Engineer: The target is a Streptomyces kinase: MAVVAGAGGGPDVAVLVGLQAAGKSTFYAQCLSDRYELVSKDLFPRGARNKQARQMRLVAEHLAAGRAVAVDNTNPSPQEWGPLVEAAHAHGATATAYWFPPDVAGSLRRNAAREGRDRVPDVGVLATCERLRRPSAADGFDAVHEVRFDGRGGFTVRP

The starting design is a 65-residue minibinder: MRFSLRDAREAYALLVDSDDEDAFFRFLRDRGASPELRRRARALIEEGRDNEAVELLLEFPPADR

The predicted pose of the binder on its target:
Amino acid sequence: MAVVAGAGGGPDVAVLVGLQAAGKSTFYAQCLSDRYELVSKDLFPRGARNKQARQMRLVAEHLAAGRAVAVDNTNPSPQEWGPLVEAAHAHGATATAYWFPPDVAGSLRRNAAREGRDRVPDVGVLATCERLRRPSAADGFDAVHEVRFDGRGGFTVRP
Amino acid sequence: MRFSLRDAREAYALLVDSDDEDAFFRFLRDRGASPELRRRARALIEEGRDNEAVELLLEFPPADR
């Protein structure tokens, strides 16, 4: 009957929310990877169908196994994060949002410096920015953290 | 057929953010995309080149008026 990681006896679903090139994957690698499994549509086979269904299946599998999972996509609005919050709560898990405040100029600049398949068109960054909303407790998240670059290659994380 | 930057942003949101191929192709048809353009987009999507499928729309900007 020991205290279980996740403070409530269940795992956490970490939902990363932010523009392309906002630092989400770097944040996962530096701050979450030792505690969270990763689900990212970018890691699915190219040309895969039904990426949303595959994402939700993997999330459910991790949660059923008692593993915390981070979802590393843009997740700009309730349309994207709603199913994740519901899945977390259906498995007795918490849902935590990590909000990367939009810096459009920064995202465009960092994205333009990317090579190959990681680079997206500028219209994509703008389209995501247009839809991007700050997640809140009203959206069902059990916690919302704001994540910013700290200027030293890492991040600050605030409640 | 002509596509504004706003159209390209909507197409991106449908195909990439929402992962909704059916909505993407309905949007293209509603905007008068030719069968050839739609075939090219589908081929790219099947190869996982979604960003390039959206970029096809930028080849057909609005008329200069």

Where do they meet?

Analyst: The binder's first helix lies against the target helix spanning V123 to R131. The binder's fourth helix meets the target loop around P121, while binder S18 and D19 reach target Q79, K51 and Q52. All structures and binding effects here are computational predictions that experiments would have to confirm.

Engineer: How does the mutant Y12W/A13D/N51F fare?

Analyst: It ranks worse than the starting design, our initial parent. Binder Y12 hydrogen-bonds to target Q20 and rests against P121, G124 and A127. Binder A13 grazes target R131, and binder N51 meets target V120 and P121. The mutant has no reliable placement, so crowding by the larger rings is only a guess.

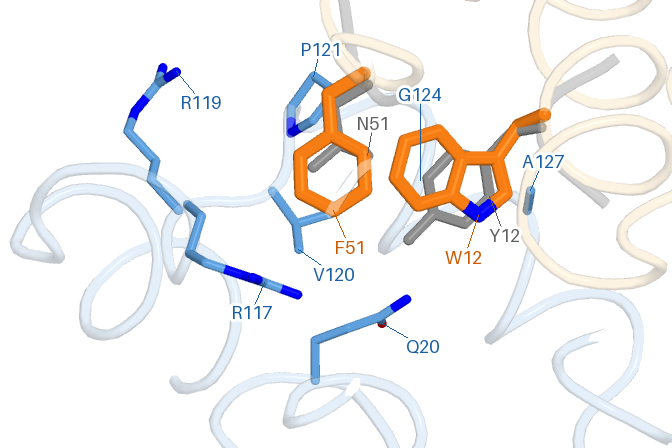
Y12W and N51F near target Q20, V120 and P121, with old side chains gray, new ones orange and target residues blue. Each close-up shows one of several predicted models, with close polar atoms joined by dashes; some don't hold up in repeat predictions, and the text doesn't count them.

Engineer: What about A8V/G48E?

Analyst: That is inferior by the score. Binder A8 sits against target V123, and binder G48 lies in a loop skimming target R46 and G47. Glutamate would restrict that loop more than glycine, but the mutant's position is too uncertain to show a cause.

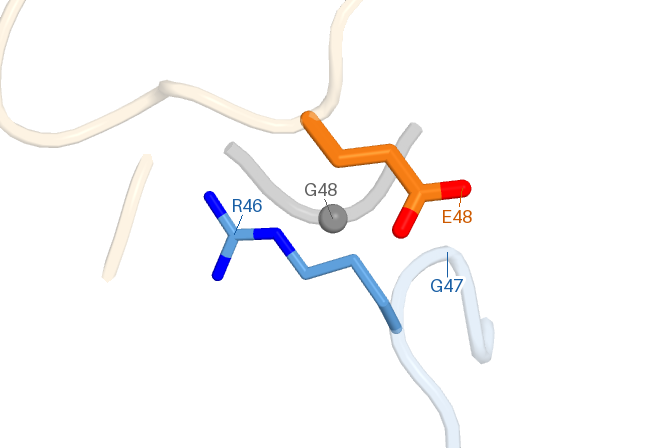
G48E beside target R46 and G47.

Engineer: And E46R/E55D?

Analyst: The pair is predicted to weaken binding. It reverses a charge in the binder's third helix, near target G47, and shortens a fourth-helix side chain that rests on target P121. No dependable complex emerges to separate those effects.

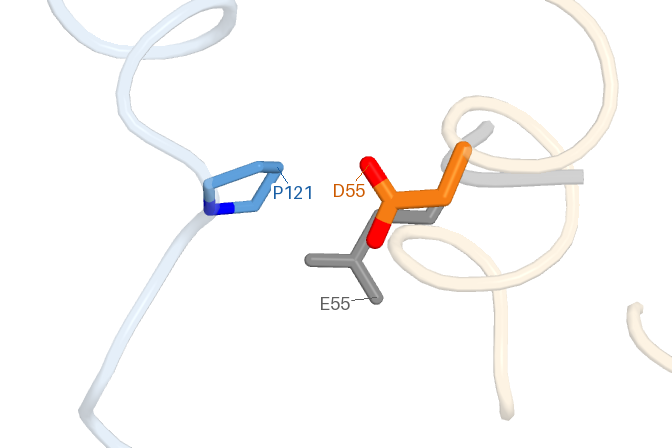
E55D beside target P121.

Engineer: What happens with D17L/E46D?

Analyst: It ranks far better and becomes the parent. Binder D17, in the first helix, had a hydrogen bond to target T128 and a salt bridge to R131. Leucine instead lies against both, plausibly using their nonpolar portions without the cost of stripping water from a charge. Binder D46 gains a salt bridge to target R49, and binder S18 a hydrogen bond to target R131. The replacements share the credit.

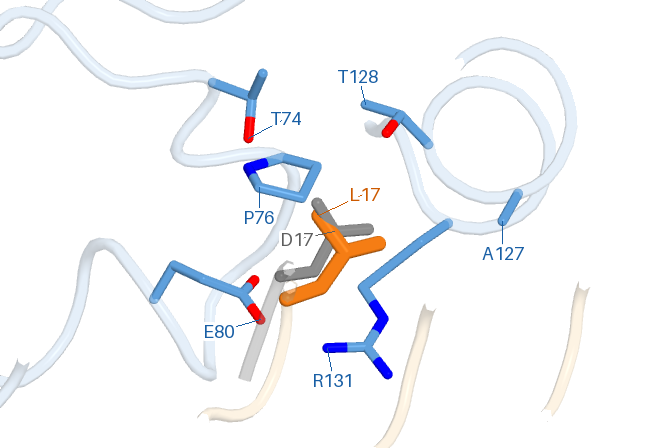
D17L with target T128 and R131.

Engineer: How does R9M/R49K compare?

Analyst: It is superior by the score, so both replacements stay. In the first helix, binder M9 keeps arginine's contacts with target V123, L126 and A127 and also reaches E130, while binder L5 now meets target V123. Flexible, uncharged methionine seems suited to this largely hydrophobic patch. Binder R49 had put a positive charge close to target R46. Lysine is also positive but only brushes it, which may ease repulsion.

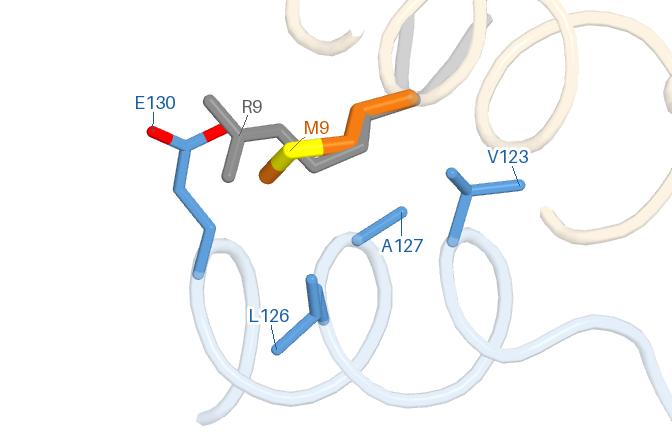
R9M with target V123, L126, A127 and E130.

Engineer: What does M9L/S18A do?

Analyst: It ranks far worse. Binder L9 keeps the hydrophobic patch but no longer reaches target E130. Alanine lacks the hydroxyl of binder S18, and the hydrogen bonds to target Q79 and R131 disappear. Binder L5 also leaves target V123, and binder D19 loses its bond to the target Q52 backbone.

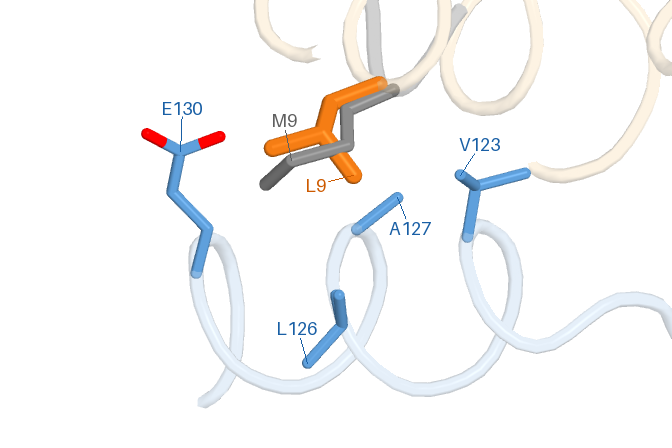
M9L with target V123, L126, A127 and E130.

Engineer: And R6H/K49Q?

Analyst: It ranks about level with the parent, which stays. Binder H6, in the first helix, gives up arginine's salt bridge to target E130, and binder Q49 loses a faint contact with target R46. Binder E21 gains a salt bridge to target R49, which may compensate.

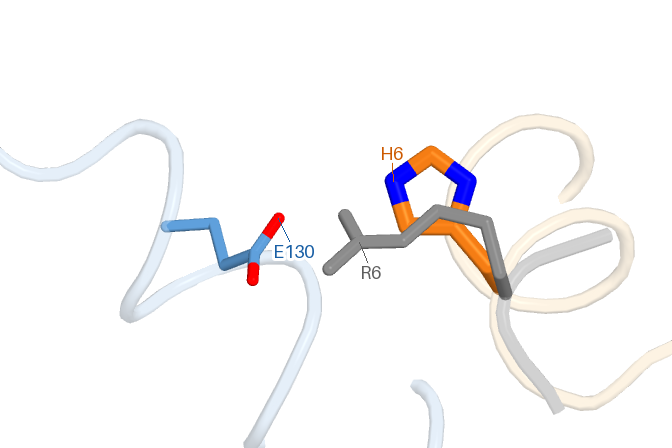
R6H beside target E130.

Engineer: What about R6V/Y12Q/N51Q?

Analyst: Binding is predicted to weaken greatly. Valine cannot form binder R6's salt bridge, glutamine lacks binder Y12's ring, and binder position 51 grows longer beside target P121. The mutant cannot be placed reliably, so its contacts offer no explanation.

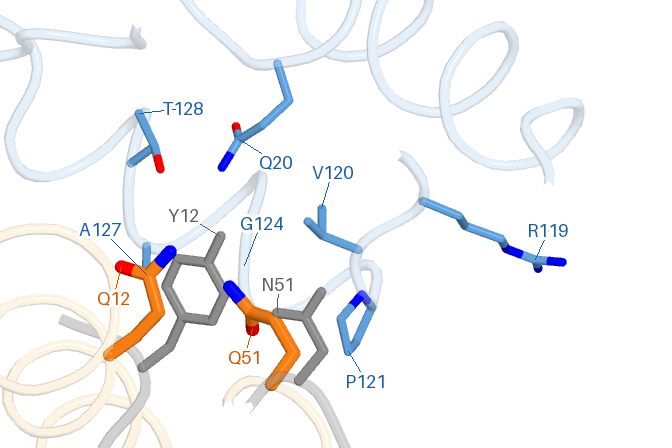
Y12Q and N51Q near target Q20, P121, G124 and A127.

Engineer: How does A8Y/S18Q/D46W rank?

Analyst: Far worse. Binder Y8 still meets target V123, but binder L5 no longer does. Binder Q18 touches target Q79 and R131 without serine's hydrogen bonds, and binder L17 loses target R131. Binder W46 cannot keep the salt bridge to target R49. Added bulk appears to be a poor substitute for those polar interactions.

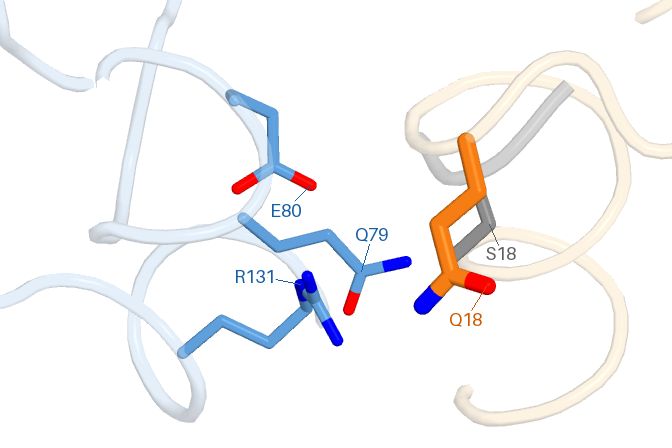
S18Q with target Q79, E80 and R131.

Engineer: And S18A/G48R?

Analyst: That mutant is inferior by the score. Binder A18 again gives up serine's hydrogen bonds, while binder L17 loses target R131 and binder D19 loses the target Q52 backbone. Binder R48 reaches further than glycine, bonding to the target G47 backbone and lying against G47 and R49. However, it brings its positive charge close to that target arginine, which may offset the added contact.

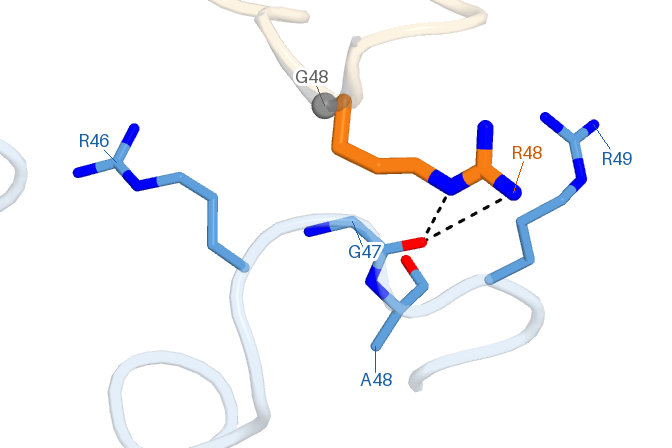
G48R with target R46, G47 and R49.

Engineer: What comes of Y12L/E55Q?

Analyst: It ranks far worse. Leucine keeps binder position 12 hydrophobic but has neither a flat ring nor a hydroxyl for target Q20. Binder Q55 removes a charge near target P121. With no trustworthy binding arrangement, the cause remains uncertain.

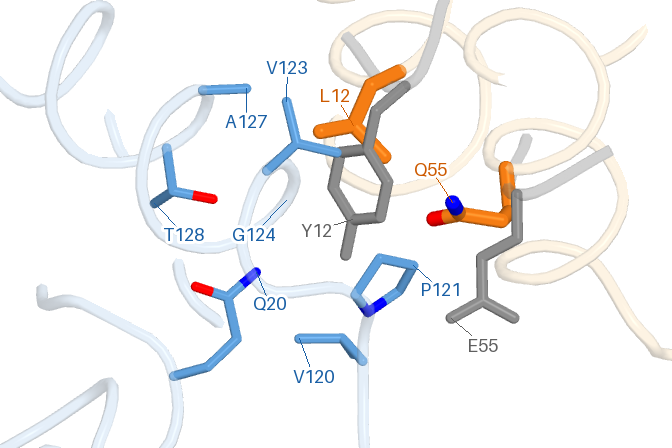
Y12L and E55Q near target Q20, P121, G124 and A127.

Engineer: What about M1P/E21D/F60H?

Analyst: It is predicted to strengthen binding and takes over as parent. Binder positions 1 and 60 lie in loops, with no persistent target contact before or after. In the second helix, binder D21 forms a salt bridge to target R49 that glutamate did not hold in the previous parent, and binder D50 pairs with the same arginine. That charge matching is a plausible explanation, though no replacement is isolated.

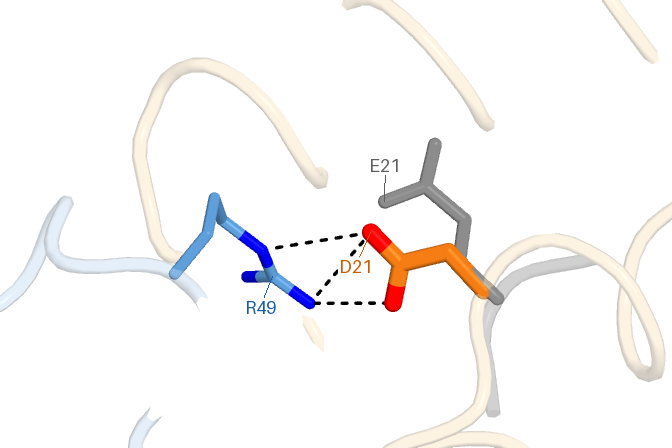
E21D beside target R49.

Engineer: How does A8H/E47Q/E55D fare?

Analyst: It ranks worse. Binder H8 still meets target V123, and binder D55 still meets target P121. Binder Q47, in the third helix, loses a negative charge near target R46 while keeping only glancing contact. These similar contacts do not explain the decline.

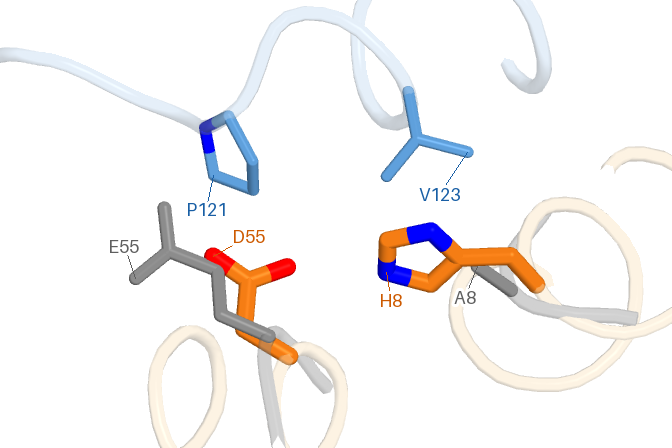
E55D and A8H with target P121 and V123.

Engineer: And Y12S/I45E/K49W?

Analyst: It is far inferior by the score. Serine keeps a hydroxyl at binder position 12 but has much less reach and surface. Binder E45 adds charge near target R49, and binder W49 adds bulk near target R46. The placement is again unreliable, as in every mutant lacking Y12. That suggests the tyrosine matters, although it never changes alone.

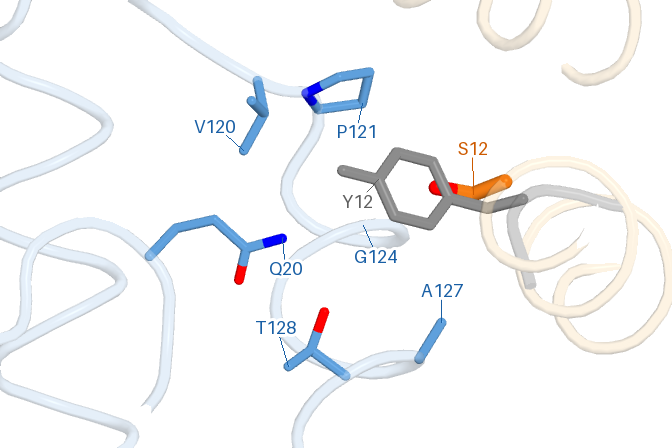
Y12S near target Q20, P121, G124 and A127.

Engineer: What does M9L/G48L give?

Analyst: Weaker predicted binding. Binder L9 touches the same target residues as methionine does in this parent. Binder L48 loses glycine's backbone hydrogen bond to target R46. The salt bridges from binder D50 to target R49 and binder E52 to target R46 also go, while binder D19 and D50 pair with target K51. A shifted loop could account for this exchange.

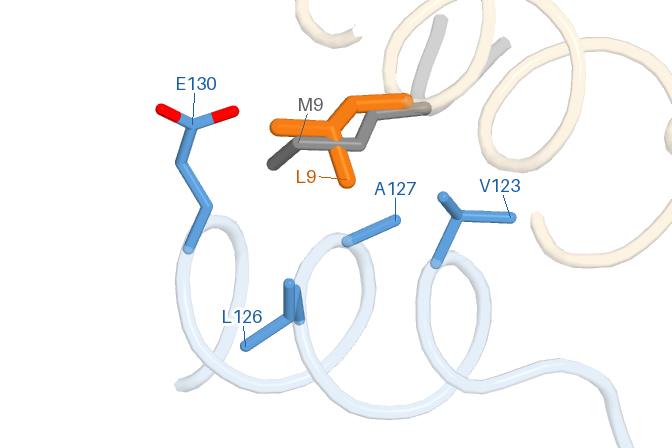
M9L near target V123, L126 and A127.

Engineer: And E47R/N51Y?

Analyst: It is essentially tied by the score, so the parent stays. Binder R47 loses a faint contact with target R46. Binder Y51 gives up asparagine's hydrogen bond to the target R119 backbone but covers V120 as well as P121, perhaps an even trade. Binder M9 also loses target V123.

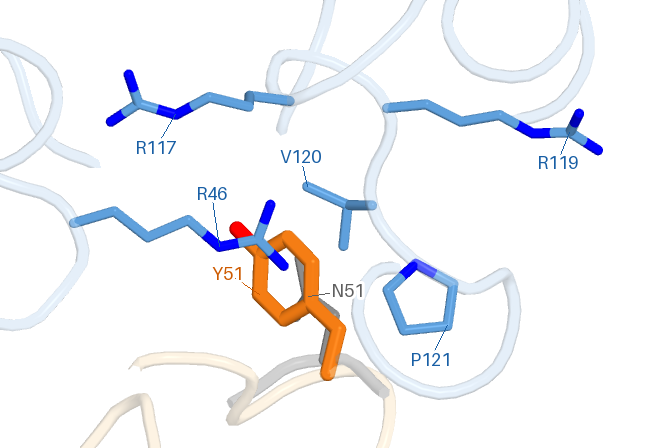
N51Y with target R119, V120 and P121.

Engineer: Which design comes out best overall?

Analyst: The one carrying M1P/R9M/D17L/E21D/E46D/R49K/F60H. It ranks far better than the start and has a confidently predicted interface.

Its sequence is: PRFSLRDAMEAYALLVLSDDDDAFFRFLRDRGASPELRRRARALIDEGKDNEAVELLLEHPPADR

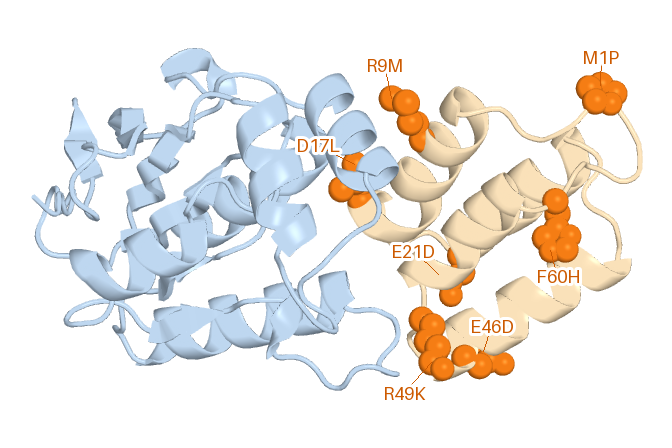
The final complex, with the target pale blue, the binder pale orange and side chains that differ from the start as orange spheres.

Engineer: So what does this target want from a binder?

Analyst: The predictions favor a largely nonpolar first-helix face against target V123, L126 and A127, with binder L5, a small A8 and a flexible M9. Binder Y12 supplies both a ring for that helix and a hydroxyl for target Q20. Leucine is favored at binder position 17, against target R131, beside a small hydrogen-bonding S18 for target Q79 and R131. Binder D19 holds the target backbone at K51 and Q52.

Around target R46 and R49, they favor acidic partners, namely binder D21, D50 and E52, with glycine kept at binder position 48. Binder N51 and E55 cover target P121. Binder positions 6 and 51 seem to allow some alternatives.

They argue against replacing binder Y12, S18 or G48, enlarging A8, changing M9 or E55, or pressing positive charge against the target's arginine-bearing loop. Since the replacements always come in combinations, each of these preferences is an inference.